Nanobody mutations against a Micrococcales ubiquitin-like domain

An arginine at the end of a helix marks this site on a ubiquitin-like domain-containing protein from Micrococcales. Beside it, a hydrophobic patch runs between the helix and a strand. The binder is a nanobody (VHH). All structures and binding effects here are computed predictions, not measurements.

Target sequence: MPDRHIDISLEFNGQQLDLRVPTAVTLLRLSELIGTVLAQRGIRMPPRWRLRLKDKALALGDYDVIDDFPVGDGDVFQVVSAAD

Starting nanobody: EVQLVESGGGVVQPGRSLRLSCAASGFTLRDYVISWVRQAPGKGLEWIGDIGEGGLVLYNPSLKSLVTISRDDSTNTLYLQMNSLRAEDTAIYYCAKWDPNIPNSYDLWGKGTLVTVSS

Co-folded model of the target and the binder:
């Protein structure tokens, strides 16, 4: 079974980055994958950060698998500080 | 021997699509970040996009609507799908591997494959 990927935008510090991401992963794993690719481009995330869907009443936790939720092409994720 | 070998280039008409391949030997692609990069005649290098772990891709915003990057782990091969090709897409297309130890540095390049978009 091939892994499903979707095309999303990542919002961070007023910038938008265009990504294609796997969806058979937890939100936490997705965050790790994003951080790794961006680090190779010299883009550093805040020390403690998480992803949040923009303009959707849908809150995923770290261990939720993206494929289990109505998240798809064209969705926007925001980088937010994980306060506390 | 560690190699990247691009293929699939050729002469195509404007508006057509073309898929390029980048076959890796001597290492496992999914363990590294690999870029597609192109160079048009008389121009500098233009970054197209990066693919890394999990098949995650970061695109050059100027090209995202024209290209799709993917990887087949079972054949250790990257692909660059290009659609609605234009004369300005004429270039030599390279795949290149990032150095895992030196940021912003490539440590392996393919020899490139020429794409000519001509009516």
């Amino acid at each position: 079974m091939p892994d499903r990927h979707i095309d999303i935008s990542l919002e961070f510090n007023g910038q938008q980055l265009d990504l294609r991401v796997p969806t058979a992963v937890t939100l936490l794993r997705l965050s790790e994958l994003i951080g790794t690719v961006l680090a190779q481009r010299g883009i550093r995330m805040p020390p403690r950060w998480r992803l949040r869907l923009k303009d959707k009443a849908l809150a995923l936790g770290d261990y939720d698998v993206i494929d289990d939720f109505p998240v798809g092409d064209g969705d926007v994720f925001q980088v937010v500080s994980a306060a506390d | 021997e560690v190699q990247l070998v691009e293929s699939g280039g050729g002469v195509v008409q404007p508006g057509r699509s073309l898929r390029l391949s980048c076959a890796a030997s001597g290492f496992t692609l999914r363990d590294y970040v690999i870029s597609w990069v192109r160079q048009a005649p008389g121009k500098g290098l233009e970054w197209i996009g990066d693919i890394g772990e999990g098949g995650l891709v970061l695109y050059n915003p100027s090209l995202k609507s024209l290209v799709t990057i993917s990887r087949d782990d079972s054949t250790n091969t990257l692909y660059l799908q290009m659609n609605s090709l234009r004369a300005e897409d004429t270039a030599i297309y390279y795949c290149a591997k990032w150095d895992p130890n030196i940021p912003n540095s490539y440590d392996l390049w393919g020899k490139g494959t020429l794409v000519t978009v001509s009516s």

Numbering is sequential along each chain, not an antibody scheme. The arginine, target R41, forms a salt bridge with binder D50 and lies against binder W47 and W98. Each candidate is compared with the incumbent, the best design so far, initially the starting nanobody.

1. Does L56Q leave the binder's affinity intact? Prediction: No, affinity drops sharply. In CDR2, L56 nestles among target V21, P22, L33, I34 and V37. With glutamine, the binder cannot be placed reliably, probably because a polar amide is costly to bury there. The incumbent stays.

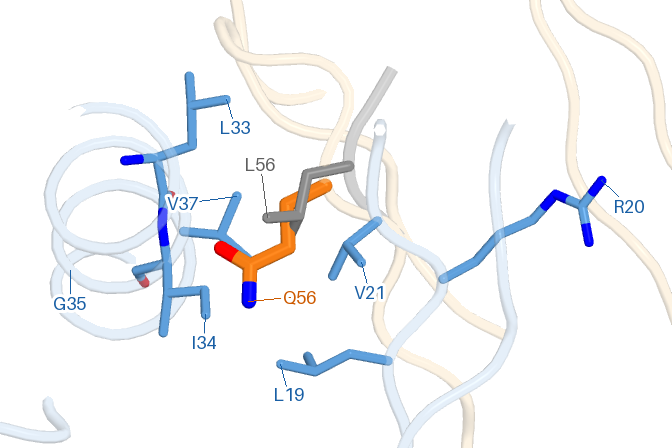
L56Q, overlaid on the incumbent's pose near target V21, L33, I34 and V37, with the old side chain gray, the new one orange and target residues blue. Dashes in these pictures mark polar contacts in a single prediction; the text follows the consensus of the predictions, so the two can differ.

2. Does L56M strengthen binding to the target? Prediction: No, binding stays about the same. Methionine reaches the same target residues as leucine, although binder V33 loses contact with target Q40. Another hydrophobic side chain of similar size apparently serves, but L56 stays.

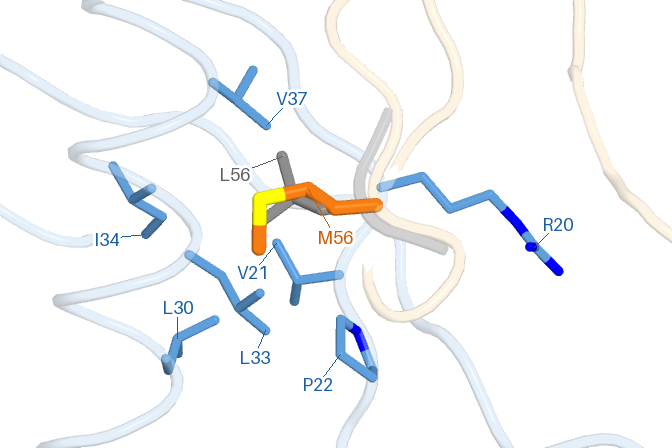
L56M among target V21, P22, L33, I34 and V37.

3. Is E53Q a help, a hindrance, or neither for binding? Prediction: Neither, really. This CDR2 residue trades its salt bridge with target R29 for a hydrogen bond and stops touching target L33. The charge seems dispensable. The incumbent is unchanged.

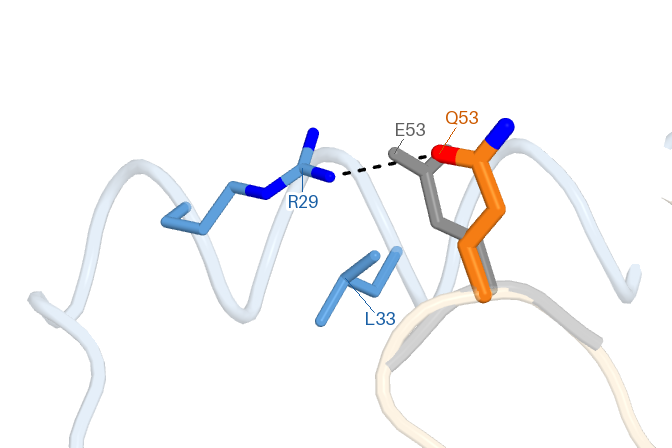
E53Q beside target R29 and L33.

4. Would Y106F make the nanobody bind any differently from the incumbent? Prediction: No, essentially no differently. Y106 in CDR3 only grazes target R41, so little seems lost when phenylalanine makes no lasting contact. Binder N104 gains a backbone hydrogen bond with target Q40. Y106 stays.

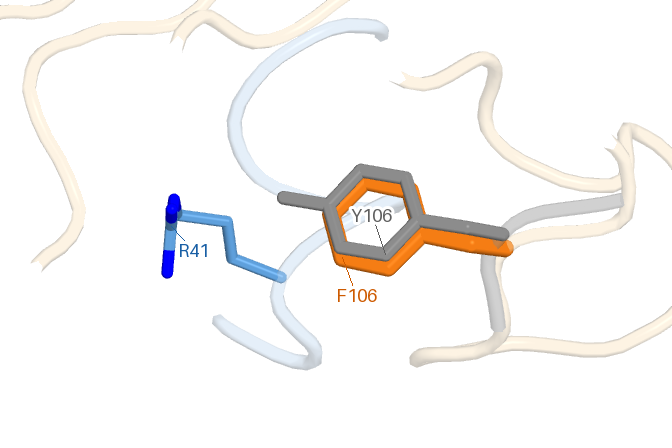
Y106F with target R41.

5. Is binding lost with V57T? Prediction: Yes, binding declines. Threonine keeps this CDR2 position's backbone hydrogen bond with target R20 but loses valine's packing against it. Binder G55 also loses its hydrogen bond to target H5, while binder D50 gains packing against target R41. A hydroxyl may suit the hydrocarbon stem of R20 less than a methyl does. V57 stays.

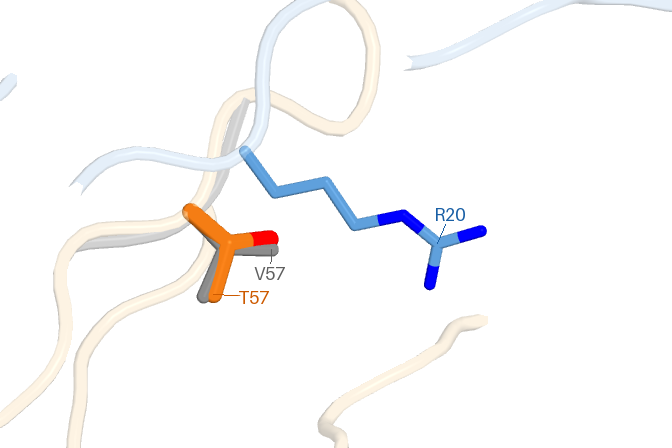
V57T beside target R20.

6. Does Y59N leave affinity intact? Prediction: Yes, affinity is intact. Asparagine gives up the CDR2 tyrosine's packing against target D18 but keeps their backbone hydrogen bond, suggesting that the ring is optional. Binder N104 gains contacts with target Q40 and R41. The incumbent stays.

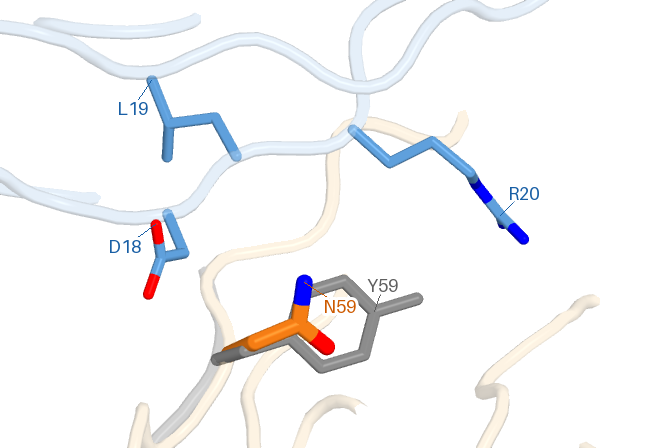
Y59N alongside target D18, L19 and R20.

7. Does G54R strengthen binding? Prediction: Yes, it strengthens binding. Glycine at this CDR2 position offers only a backbone hydrogen bond to target H5. Arginine keeps it, lies against target P22 and L33, forms a salt bridge with D3 and hydrogen bonds to the backbone of A24. Covering more of the target plausibly explains the gain. G54R joins the incumbent.

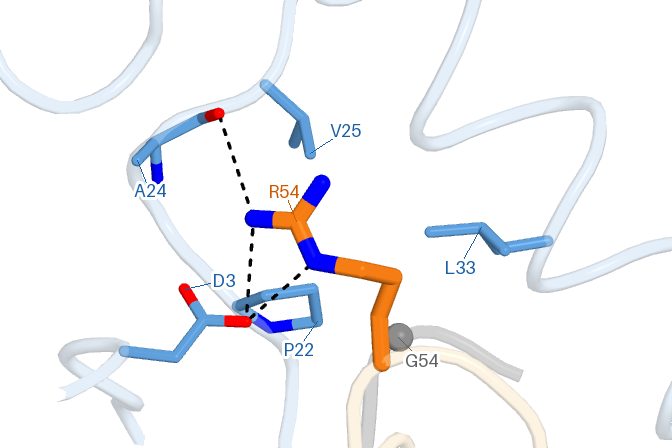
G54R with target D3, P22, A24 and L33.

8. What is the verdict on V57F: help, hindrance, or neither? Prediction: A large hindrance. Like valine, phenylalanine touches target R20 and bonds with its backbone. Binder Y106 loses a hydrogen bond to target R41, while binder K64 gains a salt bridge with target D18 and binder N104 a backbone bond with target Q40. These shifts do not explain so large a drop. V57 stays.

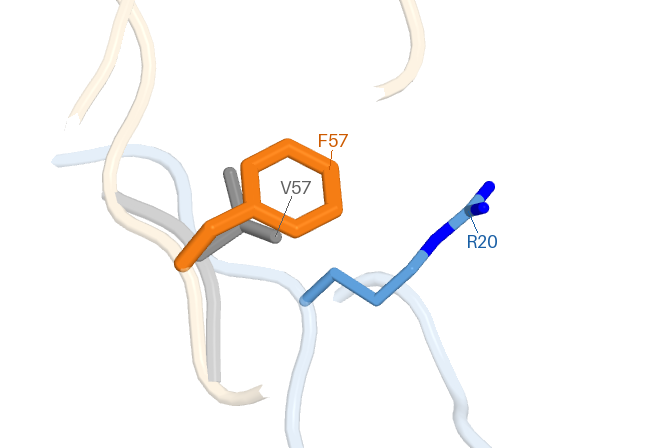
V57F beside target R20.

9. Would G55S make the nanobody bind any differently? Prediction: No, essentially no differently. Serine preserves the CDR2 glycine's backbone hydrogen bond to target H5 and also rests against that histidine. A small side chain appears to fit without adding much. G55 stays.

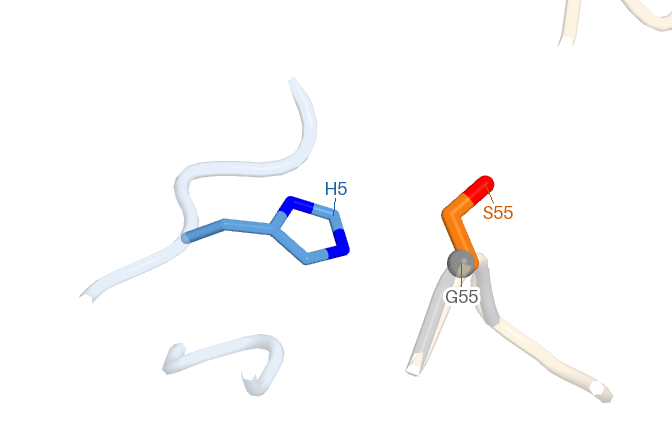
G55S next to target H5.

10. Is binding lost with L56D? Prediction: Yes, binding declines steeply. Leucine's fit among target V21, P22, L33, I34 and V37 gives way to a complex with no dependable arrangement. Burying a carboxylate in this nonpolar patch would likely strip away its water without compensation. The incumbent stands.

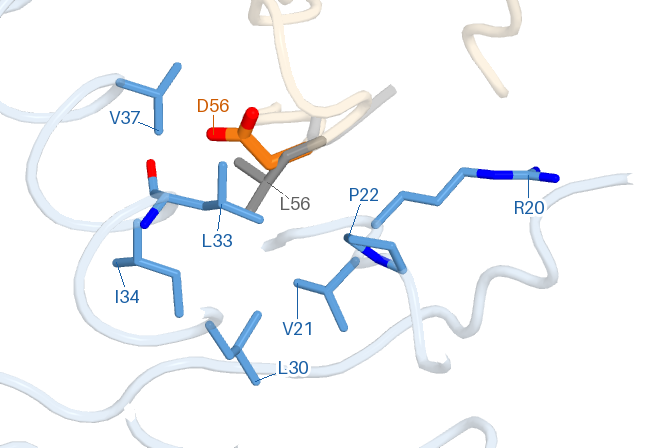
L56D, overlaid on the incumbent's pose near target V21, P22, L33, I34 and V37.

11. Does W98M leave affinity unchanged? Prediction: No, affinity actually increases. In the incumbent, this CDR3 tryptophan touches target R41, whereas methionine touches both Q40 and R41. Binder D99 and N104 gain backbone hydrogen bonds to Q40, and N104 also bonds to the backbone of R41. The slimmer, flexible side chain may let the loop settle around the helix end. The incumbent now carries G54R and W98M.

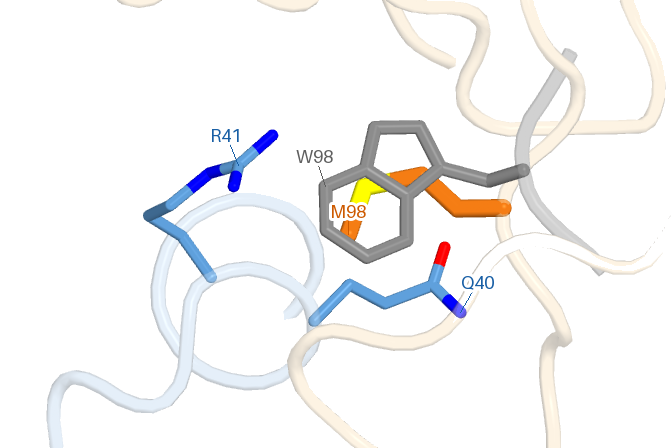
W98M with target Q40 and R41.

12. Does V57F strengthen binding with M98 in place? Prediction: No, binding gets weaker. Phenylalanine keeps the backbone bond with target R20 but loses valine's packing there, and binder Y59 now touches R20. Binder L58 loses contact with target R41. The ring may disturb how CDR2 sits. V57 stays.

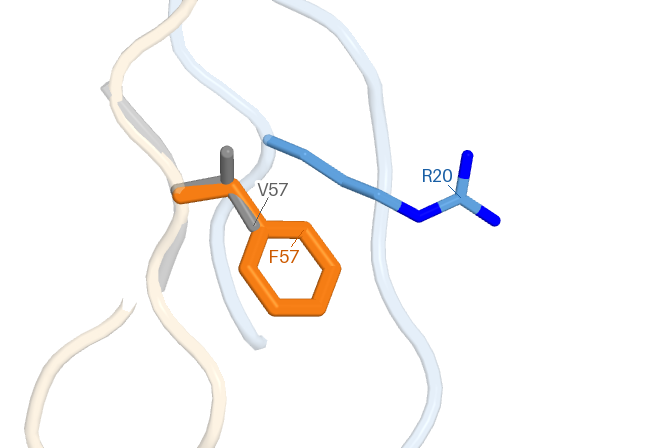
V57F next to target R20.

13. Is R54L a help, a hindrance, or neither? Prediction: Neither, really. Leucine retains the backbone bond to target H5 and the packing against P22 and L33, but not the salt bridge with D3. Binder L58 also parts from target R41. This suggests that position 54 contributes more through packing than through charge. R54 stays.

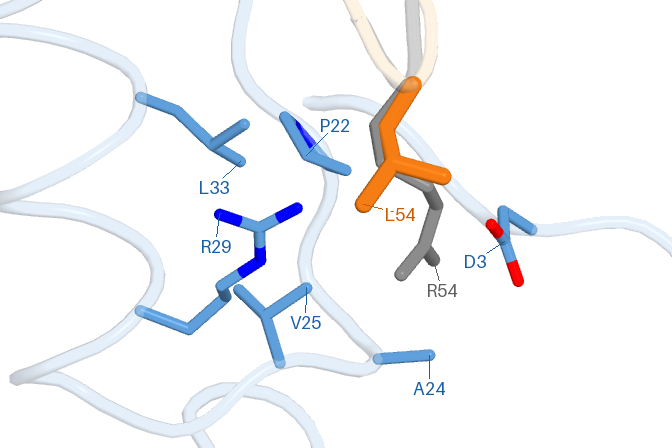
R54L with target D3, P22, A24 and L33.

14. Would L58Y make the nanobody bind any differently? Prediction: Yes, far more weakly. L58 in CDR2 sits against target L19, V37, L38 and R41, and the tyrosine candidate has no trustworthy bound position. Its long, polar-tipped ring probably fits badly between strand and helix. L58 stays.

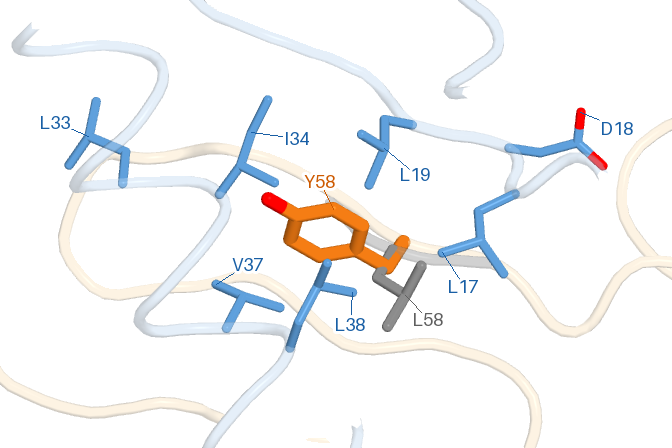
L58Y, overlaid on the incumbent's pose near target L17, L19, V37 and L38.

15. Is binding lost with V57W? Prediction: Yes, binding declines greatly. Tryptophan keeps both the backbone bond and the packing with target R20. Binder L58 loses target R41, while binder Y59 reaches target L19 and binder P103 reaches target G42. The contacts offer no clear reason for a loss this size. The incumbent stays.

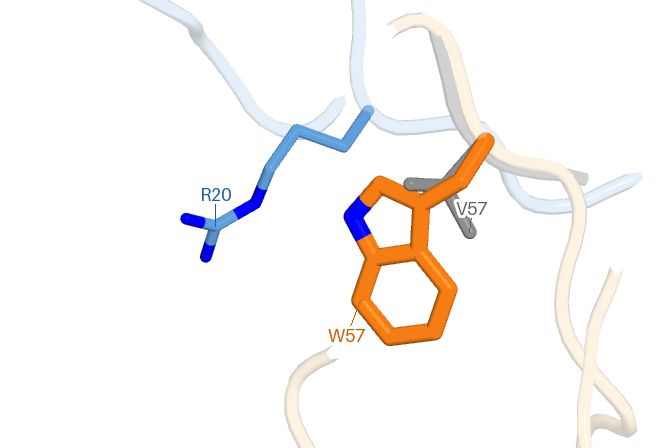
V57W beside target R20.

16. Does L58V leave affinity intact? Prediction: Yes, affinity is intact. Valine still meets target L19, V37 and L38, though not R41. Binder D99 loses its bond to target Q40, and binder N104 its packing against R41. Covering the hydrophobic residues with an aliphatic side chain seems sufficient. L58 stays.

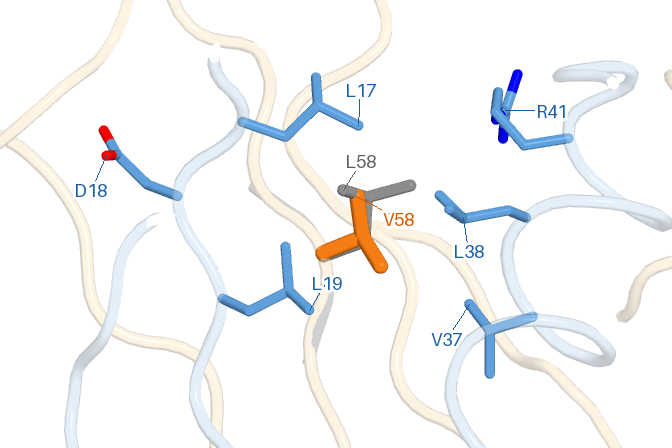
L58V with target L19, V37, L38 and R41.

17. Does V57Y strengthen binding? Prediction: No, binding stays about the same. Tyrosine keeps valine's contacts with target R20. Binder Y59 and P103 gain target L19 and G42, respectively, while binder L58 loses target V37 and R41, and binder K64 stops packing against target D18. Bulk alone therefore cannot explain the phenylalanine and tryptophan results, and why tyrosine is tolerated is unclear. V57 stays.

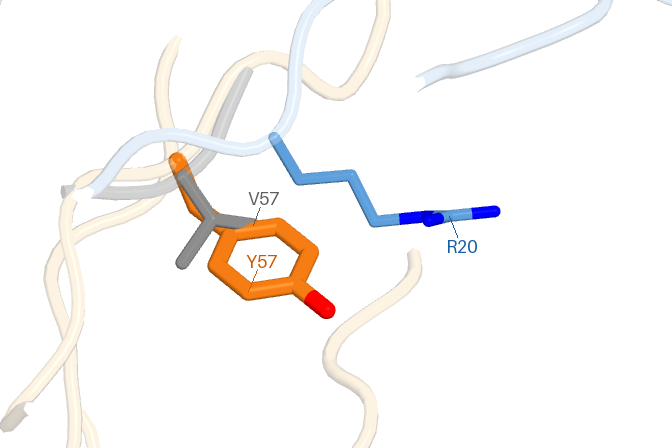
V57Y beside target R20.

18. What is the verdict on Y106S: help, hindrance, or neither? Prediction: Neither, really. The incumbent's Y106 hydrogen bonds to target R41, whereas serine has no consistent contact. Binder N104 also loses its bond to the backbone of R41. These bonds appear expendable, and the incumbent is unchanged.

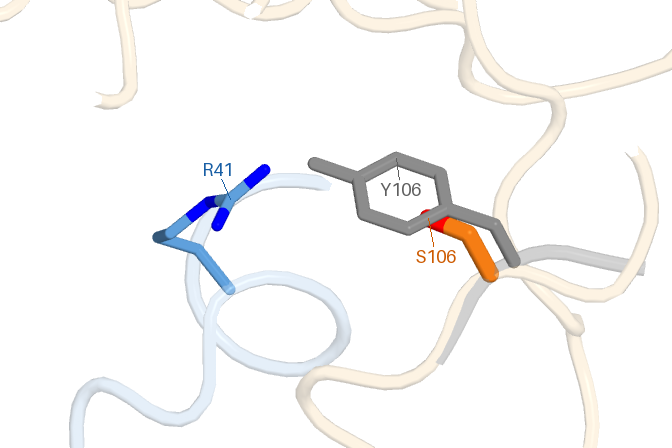
Y106S with target R41.

The best design overall carries G54R and W98M and is predicted to bind far better than the start, with a confidently modelled interface.

Final nanobody: EVQLVESGGGVVQPGRSLRLSCAASGFTLRDYVISWVRQAPGKGLEWIGDIGERGLVLYNPSLKSLVTISRDDSTNTLYLQMNSLRAEDTAIYYCAKMDPNIPNSYDLWGKGTLVTVSS

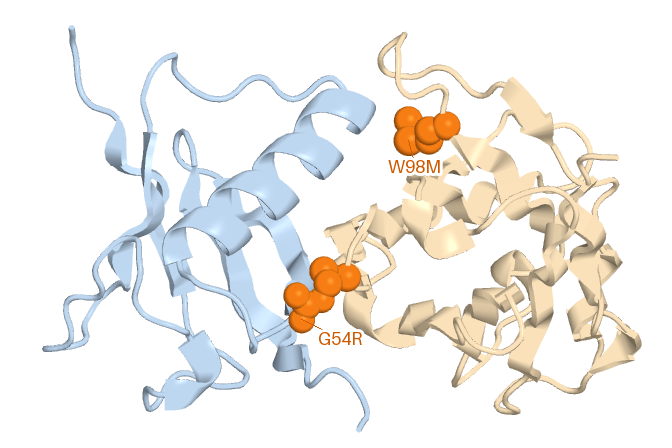
The whole final complex, with the target pale blue, the binder pale orange and the side chains from G54R and W98M as orange spheres.

The predictions favor a binder whose CDR2 pairs its backbone, at positions 57 and 59, with target R20 and D18 while filling the hydrophobic patch from positions 56 and 58. They favor leucine or methionine at 56 and leucine or valine at 58. Position 54 does best with a side chain that covers target P22 and L33, whether arginine or leucine. Near target Q40 and R41, methionine is preferred to tryptophan at binder position 98. Binder W47 and D50 also engage R41, but their importance is untested, while positions 53, 55, 59 and 106 tolerate the mutations tried.

The predictions argue against polar or charged side chains at 56, tyrosine at 58, and threonine, phenylalanine or tryptophan at 57, where only tyrosine matches valine among these candidates.